# A minibinder against the nitrogen fixation protein NifQ

Target, NifQ from Hyphomicrobiales: MQENRAESQVTAARSSSLDEASPSLASSSTEGRDVGIEFYRLLVGCDPTDADLTDDRDFDRHVLASVLSIAAMDGGPLSEKVGLVEQELDQLRAKYFPSGPVWPVARTTKPGLTYEDEIIMVRDLLLAQRSTEGEVSRWLAAMIARRAMEANHLWEDLGLRQRAELSRLLTRHFAPLAARNTKNMRWKRFIYRTLCEDDGLVMCTTPVCTQCNDFDLCFGEESGESRMAERRREFMRDVEEHVKAASH

Starting binder, 63 residues: SKILYRLRYLTRYIAYSYPNIEEFRKVLEKAKKVLEKVKEGKFDEEALEKVIEEMVELLKKYQ

The two are predicted to dock like this:
């Protein structure tokens, strides 16, 4: 909870100074404003916008790094924000990020995770629809389910650059589920509709929602700026305002 | 329990599908109230089923 992402919290982040040496090592570039992009750079070696995603393994690394990075921006133990126990995070690190430094993120000392019912629902749907072998799709099922509890579009809360990357992720690792989204519903709506359909609560037939003014909310492209891009823009705005104030 | 899963599925599906329709906003508030009572340890299966039935019937109007 953090409170509802109000403008005042963005404003409070803008009050950070960029020109101090001793305390600013931590306060301007490593504080919450750039934590996600810096963690992504630590994991992948480049900015998210520069990542080469042609190869599927590079894409998997990008997805994992994106989710880890957006979750790190939330603060607190990383395991709780990505929905993996510490051992799973250690396995993920060993397999996909083995050469990097120690991750600058909080670890929990508590055993295990307590999953809420909603996380279990989404995770189990994804686990039943896996289309790649190995542990990465198991990790992604838990990570997607945990991040689906956040308020934004699913691709945003996974730290991805755009909706197309989520579609590629689901098509690669959860192909039977992705193939069922024949009407290109927004992914959270589609997931919960699928749970309802599989449980007999709604009909499989899908009349067009043409009588509803909310068609764009139900179908189509999930427009918007990634949360990491949003944080970077706020940082740049703070720099510009600081420079402008200093010139007055 | 299974009835709680069903209410949560429907609540999320409705919230993502029909956020601006007043009938759905009202039933989402009913769902919030009955789910809060479950958190207080007051599990009332009949109340949960009534909200689920109302949600299913409303969805038929818009499907």
């Amino acid at each position: 909870m953090q409170e509802n992402r109000a403008e005042s919290q963005v404003t409070a982040a803008r009050s950070s100074s960029l020109d101090e040496a001793s305390p600013s090592l931590a306060s301007s570039s490593t504080e919450g404003r750039d934590v996600g992009i810096e963690f992504y750079r630590l994991l992948v070696g480049c900015d998210p916008t520069d990542a080469d995603l042609t190869d599927d393994r590079d894409f998997d690394r990008h997805v994992l790094a994106s989710v880890l990075s957006i979750a790190a921006m939330d603060g607190g133990p990383l395991s709780e924000k990505v929905g993996l126990v510490e051992q799973e995070l250690d396995q993920l690190r060993a397999k996909y990020f083995p050469s990097g430094p120690v991750w600058p993120v909080a670890r929990t000392t508590k055993p295990g995770l307590t999953y809420e019912d909603e996380i279990i629902m989404v995770r189990d749907l994804l686990l039943a629809q896996r289309s790649t072998e190995g542990e990465v799709s198991r990790w992604l099922a838990a990570m997607i389910a945990r991040r689906a509890m956040e308020a934004n579009h699913l691709w945003e809360d996974l730290g991805l650059r755009q909706r197309a990357e989520l579609s590629r992720l689901l098509t690669r690792h959860f192909a039977p589920l992705a193939a069922r989204n024949t009407k290109n519903m927004r992914w959270k709506r589609f997931i919960y509709r699928t749970l309802c359909e599989d449980d007999g609560l709604v009909m499989c037939t899908t009349p067009v929602c043409t009588q509803c003014n909310d068609f764009d909310l139900c179908f189509g492209e999930e427009s918007g700026e990634s949360r990491m891009a949003e944080r970077r823009r706020e940082f740049m705005r703070d720099v510009e305002e600081h420079v402008k104030a200093a010139s007055h | 329990s299974k009835i709680l899963y069903r209410l949560r599925y429907l609540t999320r599906y409705i919230a993502y599908s029909y956020p601006n329709i007043e009938e759905f906003r009202k039933v989402l508030e009913k769902a919030k109230k009955v789910l809060e009572k479950v958190k207080e340890g007051k599990f009332d299966e009949e109340a949960l089923e009534k909200v689920i039935e109302e949600m299913v019937e409303l969805l038929k109007k818009y499907q």

The starting binder laid its first helix across a mostly helical site on NifQ. The target offered acidic Asp117, Glu118 and Asp199, basic Lys188, Arg189 and Arg193, and a largely nonpolar surface formed by Met121, Tyr192, Leu195, Cys196 and Leu201. All structures and outcomes here were computed, so the verdicts reflect predictions and not measured affinities.

## The middle of helix 1

The binder's Leu10 rested against target Cys196 and Leu201. Once Leu10His was introduced, the design was predicted to become a far weaker binder. The variant had no reliable placement on the target, so its contacts could not be read. A polar imidazole was probably a poor substitute for leucine on this nonpolar patch, and Leu10 stayed.

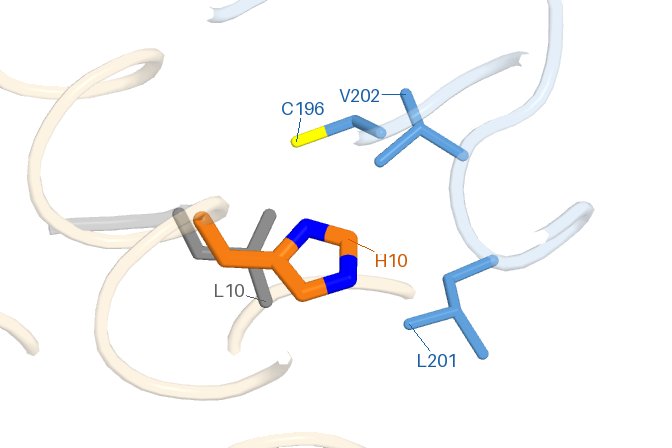
Leu10His beside target Cys196, Leu201 and Val202, with the old side chain in gray, the new one in orange and the target's residues in blue. These views use one predicted model apiece and draw its polar contacts as dashes; the text counts only contacts that most of the models share.

Arg12Leu replaced an arginine that formed a salt bridge with target Glu118 and lay against Tyr192. Against the target, it made for a much worse predicted binder, with no trustworthy bound structure. Leucine has neither the charge nor the reach of arginine, and either loss could have mattered. The replacement was dropped.

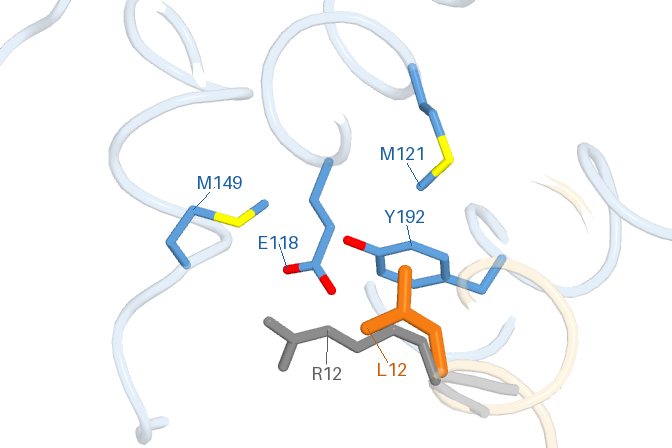
Arg12Leu laid onto the earlier design's pose, near target Glu118, Met121, Met149 and Tyr192.

The binder's Tyr13 sat among target Arg189, Tyr192, Arg193, Cys196 and Val202, and hydrogen-bonded to Arg193. The Tyr13Trp variant was expected to bind far less tightly than the best design so far, still the starting one. How it would sit on the target was uncertain. The larger indole may not have fitted, and it lacks tyrosine's hydroxyl, so Tyr13 was probably the better match in shape and chemistry.

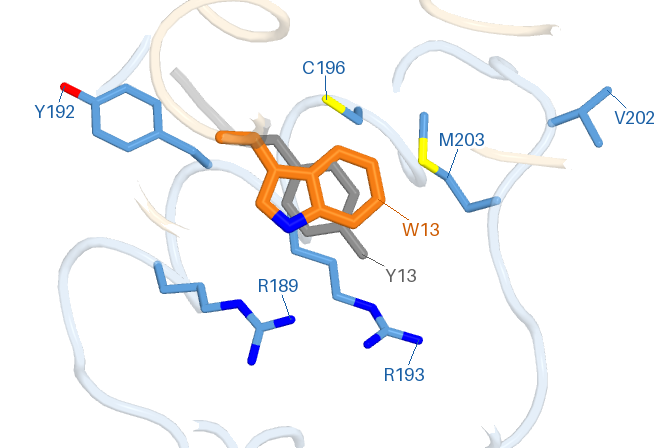
Tyr13Trp among target Arg189, Tyr192, Arg193, Cys196, Val202 and Met203.

One helical turn along, the binder's Tyr16 leaned on target Lys188, Arg189 and Tyr192. With Tyr16Leu in place, the design became a tighter binder in the prediction. Leucine touched the same residues, while binder Arg12 gained a hydrogen bond to the backbone of target Ala148 and came near the like charge of Lys188. Binder Tyr13 lost touch with target Val202. The smaller side chain may have fitted more easily against the hydrocarbon stems of the basic residues. Tyr16Leu was carried forward.

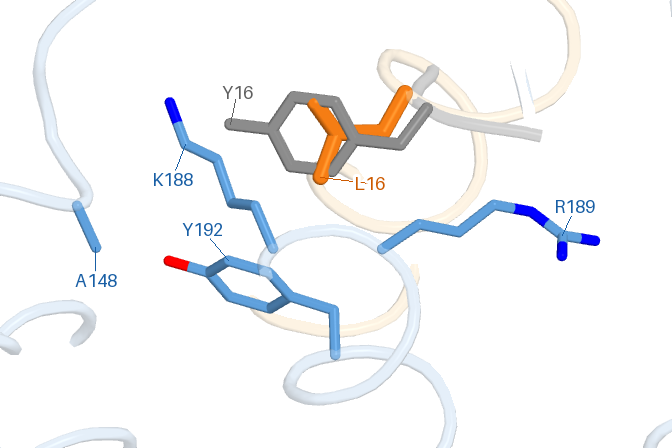
Tyr16Leu with target Ala148, Lys188, Arg189 and Tyr192.

## Helix 3 and the acidic side of the site

Lys61Asn changed a residue in the binder's third helix that had no persistent contact with NifQ. It made for an essentially unchanged predicted binder. The asparagine found no lasting partner either. Elsewhere, binder Asn20 gained a hydrogen bond to target Asp214, and binder Tyr13 came away from target Cys196. Position 61 probably contributed little to the interface, and the lysine was retained.

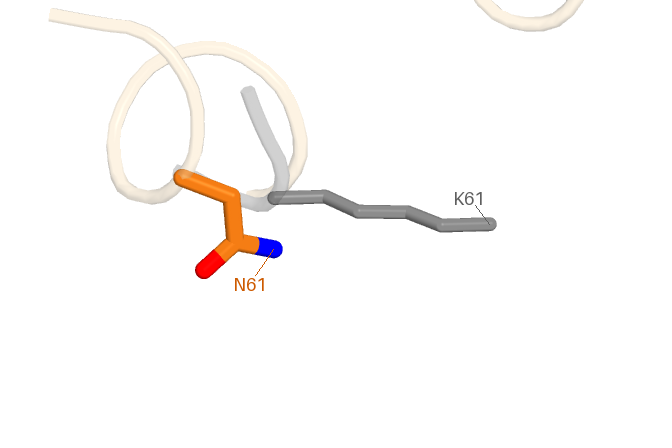
Lys61Asn, with no target residue near enough to be drawn.

In the best design so far, Arg12 hydrogen-bonded to the backbone of target Ala148, lay on Tyr192 and sat close to Lys188. The Arg12Tyr variant was expected to bind much less tightly than that design. No dependable bound arrangement emerged. Any relief from repulsion by Lys188 was apparently outweighed, perhaps because a rigid, neutral ring could not follow the path of a flexible, charged chain. Arg12 stayed.

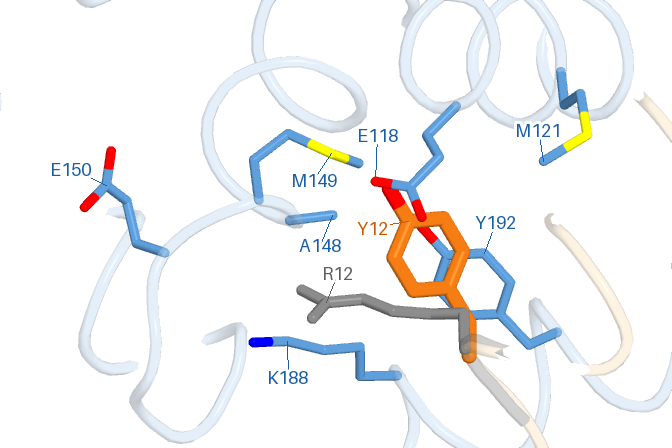
Arg12Tyr laid onto the earlier design's pose, with target residues including Glu118, Ala148, Lys188 and Tyr192.

The binder's Leu4 only grazed target Asp117. Once Leu4Tyr was introduced, predicted binding became weaker. Tyrosine made the same marginal contact, but the binder shifted. Its Tyr5 gained a hydrogen bond to target Asp117, and its Arg8 a salt bridge with Glu118. Meanwhile binder Tyr9 lost contact with target Cys196 and Asp199, and binder Tyr13 with Cys196. The new polar contacts apparently did not repay the lost packing, and the variant was set aside.

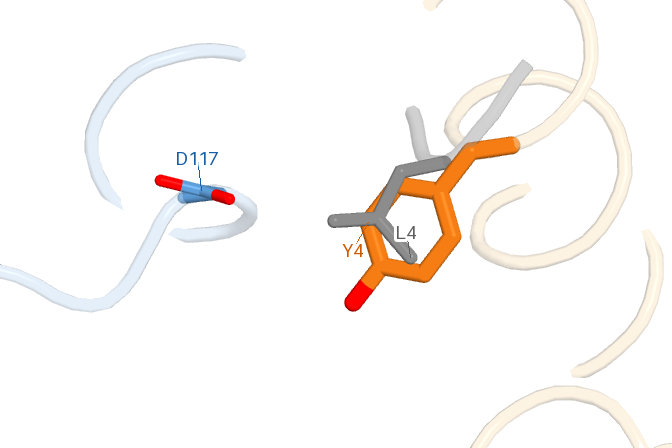
Leu4Tyr next to target Asp117.

Tyr62Ala removed a ring from helix 3 that had no consistent contact with the target. It made for a far worse binder in the prediction and was not kept. Alanine did not engage NifQ either, though the binder moved and its Arg12 gained a hydrogen bond to target Tyr192. These contacts do not explain the loss. One possibility is that the ring supported the binder's own fold.

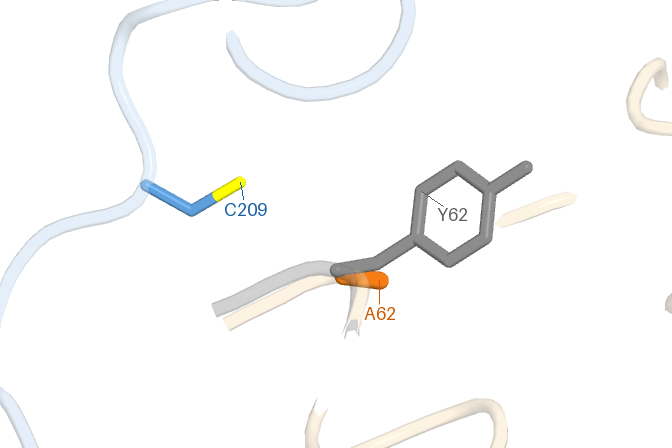
Tyr62Ala near target Cys209, with the old binder laid onto the new pose.

## The ends of helix 1 and the adjoining loop

Pro19, in the binder's loop after helix 1, lightly brushed target Leu217. The Pro19Met variant was expected to bind about as well as the best design so far. Methionine made no stable target contact, and as the binder shifted, its Arg12 left both the backbone of target Ala148 and the neighborhood of Lys188. Losing a hydrogen bond and a repulsion together may have evened out. Pro19 was retained.

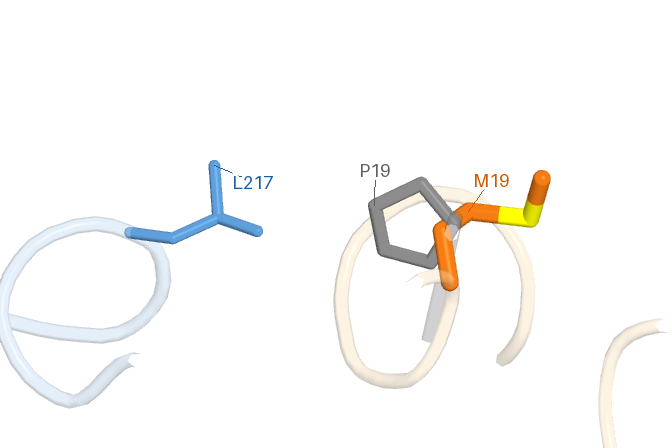
Pro19Met beside target Leu217.

Leu16Trp replaced the leucine lying against target Lys188, Arg189 and Tyr192. With this replacement, the design was predicted to become a much weaker binder, and it could not be placed on NifQ with confidence. Leucine had outperformed tyrosine here and now outperformed tryptophan, which suggests limited room for aromatic bulk. Leu16 stayed.

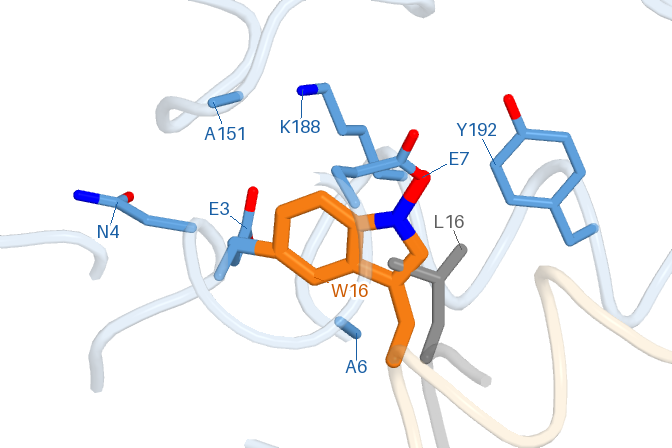
Leu16Trp with target residues including Ala151, Lys188 and Tyr192.

Near the start of helix 1, the binder's Tyr5 covered target Asp117 and Met121. Against the target, Tyr5Leu made for a worse predicted binder and was dropped. Leucine reached the same residues, while binder Tyr13 lost its contact with target Cys196. That loss had also accompanied the neutral Lys61Asn, so a likelier cause was that leucine covered this surface less fully than the broad ring.

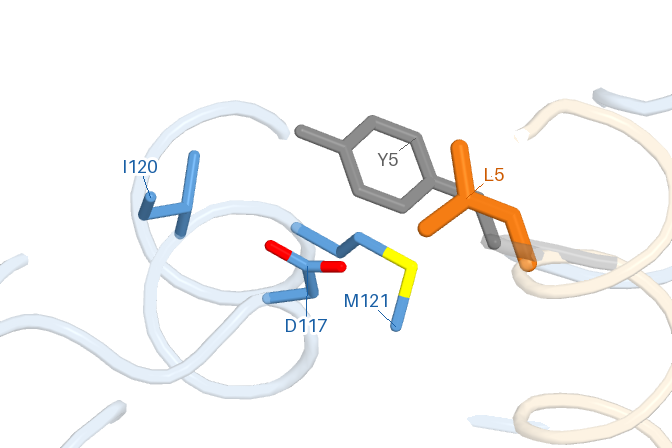
Tyr5Leu against target Asp117, Ile120 and Met121.

The binder's Arg8 was by now only in glancing contact with target Asp117, Glu118 and Met121. The Arg8Ile variant was expected to bind more tightly than the best design so far. Isoleucine settled against Glu118 and Met121 as the binder shifted, and binder Tyr13 again parted from target Cys196. Despite the nearby acids, compact nonpolar packing seemed to be worth more here than a loosely engaged positive charge. Arg8Ile was carried forward alongside Tyr16Leu.

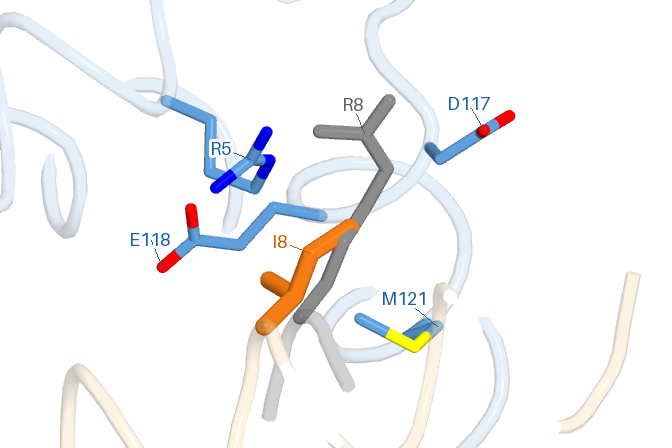
Arg8Ile with target Arg5, Asp117, Glu118 and Met121.

The binder's Pro19 still just reached target Leu217. Once Pro19Gly was introduced, modelled binding became far weaker. Glycine had no lasting target contact, and the binder moved. Its Arg12 drew away from target Ala148 and Lys188, its Gln63 left target Cys204, and its Tyr13 regained target Cys196. Methionine had been tolerated earlier with the same changes at Arg12, so neither those changes nor the absence of proline readily explains the result. Glycine may have made the loop too flexible. Pro19 stayed.

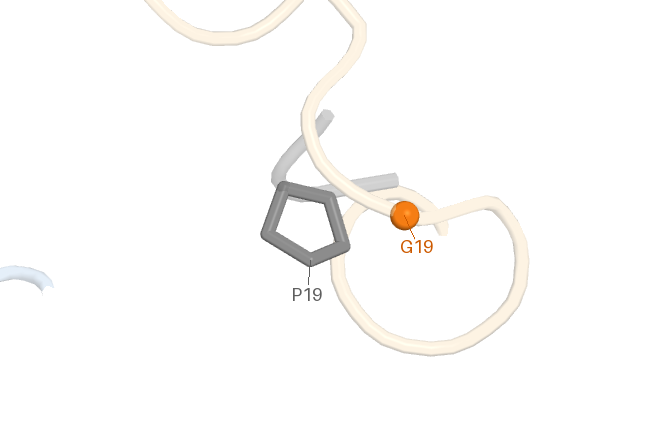
Pro19Gly, with the old binder laid onto the new pose and no target residue close enough to be drawn.

## Helix 2 and the Glu118 patch

Lys39Asn changed a residue in the binder's second helix that had no regular partner on NifQ. It made for a better predicted binder. The asparagine hydrogen-bonded to the backbone of target Leu113 and Thr114, and also packed against and hydrogen-bonded to the Thr114 side chain. The binder shifted, bringing its Ile8 and Val38 onto Thr114, while its Tyr13 lost contact with target Met203. A short amide that can both donate and accept hydrogen bonds probably suited this stretch of backbone and let helix 2 draw closer. Lys39Asn was carried forward.

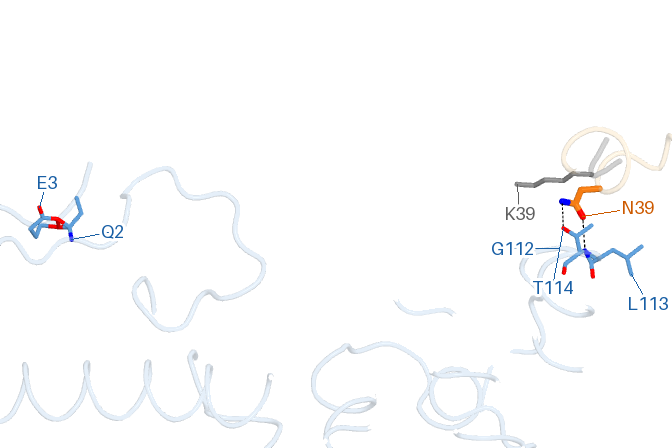
Lys39Asn with target residues including Gly112, Leu113 and Thr114.

The binder's Arg12 now lay against target Glu118 and Tyr192, with a salt bridge to Glu118, a hydrogen bond to the Ala148 backbone and Lys188 nearby. The Arg12Lys variant was expected to bind less tightly than the best design so far, and was not kept. Lysine preserved the packing and the salt bridge but no longer reached Ala148 or approached Lys188, and binder Tyr13 regained target Met203. The loss was milder than with leucine or tyrosine in earlier designs, suggesting that positive charge mattered most and that arginine's longer reach and broader head added to it.

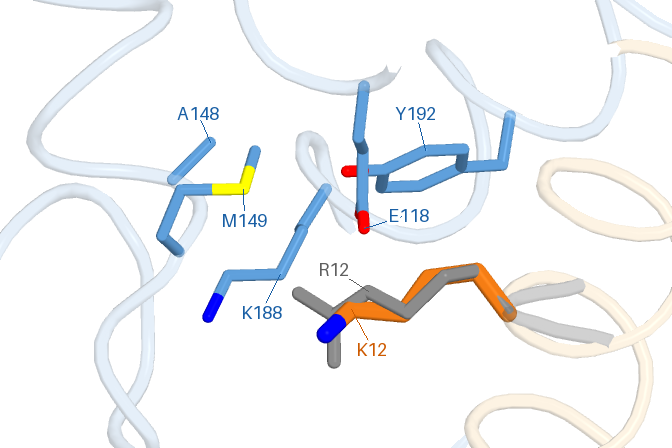
Arg12Lys among target Glu118, Ala148, Met149, Lys188 and Tyr192.

## The whole interface

The best design overall was Arg8Ile + Tyr16Leu + Lys39Asn. It was predicted to bind far better than the starting design, and its interface was modelled with confidence.

Final sequence: SKILYRLIYLTRYIALSYPNIEEFRKVLEKAKKVLEKVNEGKFDEEALEKVIEEMVELLKKYQ

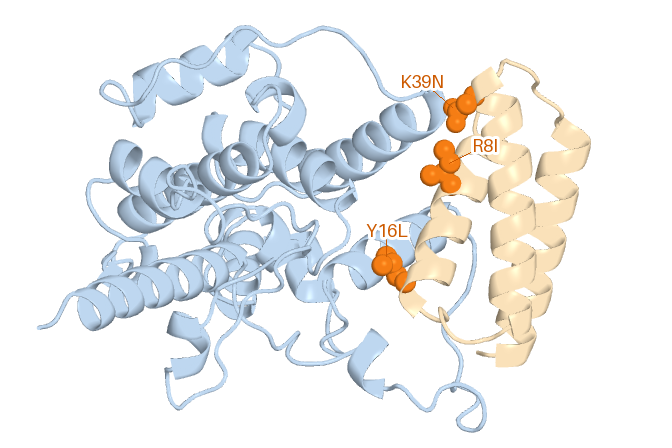
The final complex, with the target in pale blue, the binder in pale orange and the side chains that differ from the start as orange spheres.

The predictions favored a binder whose first helix carried most of the interface. Its Tyr5, Tyr9, Leu10 and Tyr13 covered the target from Met121 through Tyr192 and Cys196 to Leu201, with tyrosine preferred at positions 5 and 13 and nonpolar leucine at 10. Position 12 did best with arginine, which reached both target Glu118 and the Ala148 backbone. Binder Arg6 paired with target Asp199 and binder Ser17 with target Arg189, although these, like Tyr9, were never varied.

Compact aliphatic side chains were favored at binder positions 8 and 16, even beside charged target residues, and asparagine at 39 tied helix 2 to target Leu113 and Thr114. The predictions argued against histidine at 10, tyrosine at 4, tryptophan at 13 or 16, and the neutral residues tried at 12. They also disfavored glycine at 19 and alanine at 62, so residues with little or no target contact were not necessarily free to change.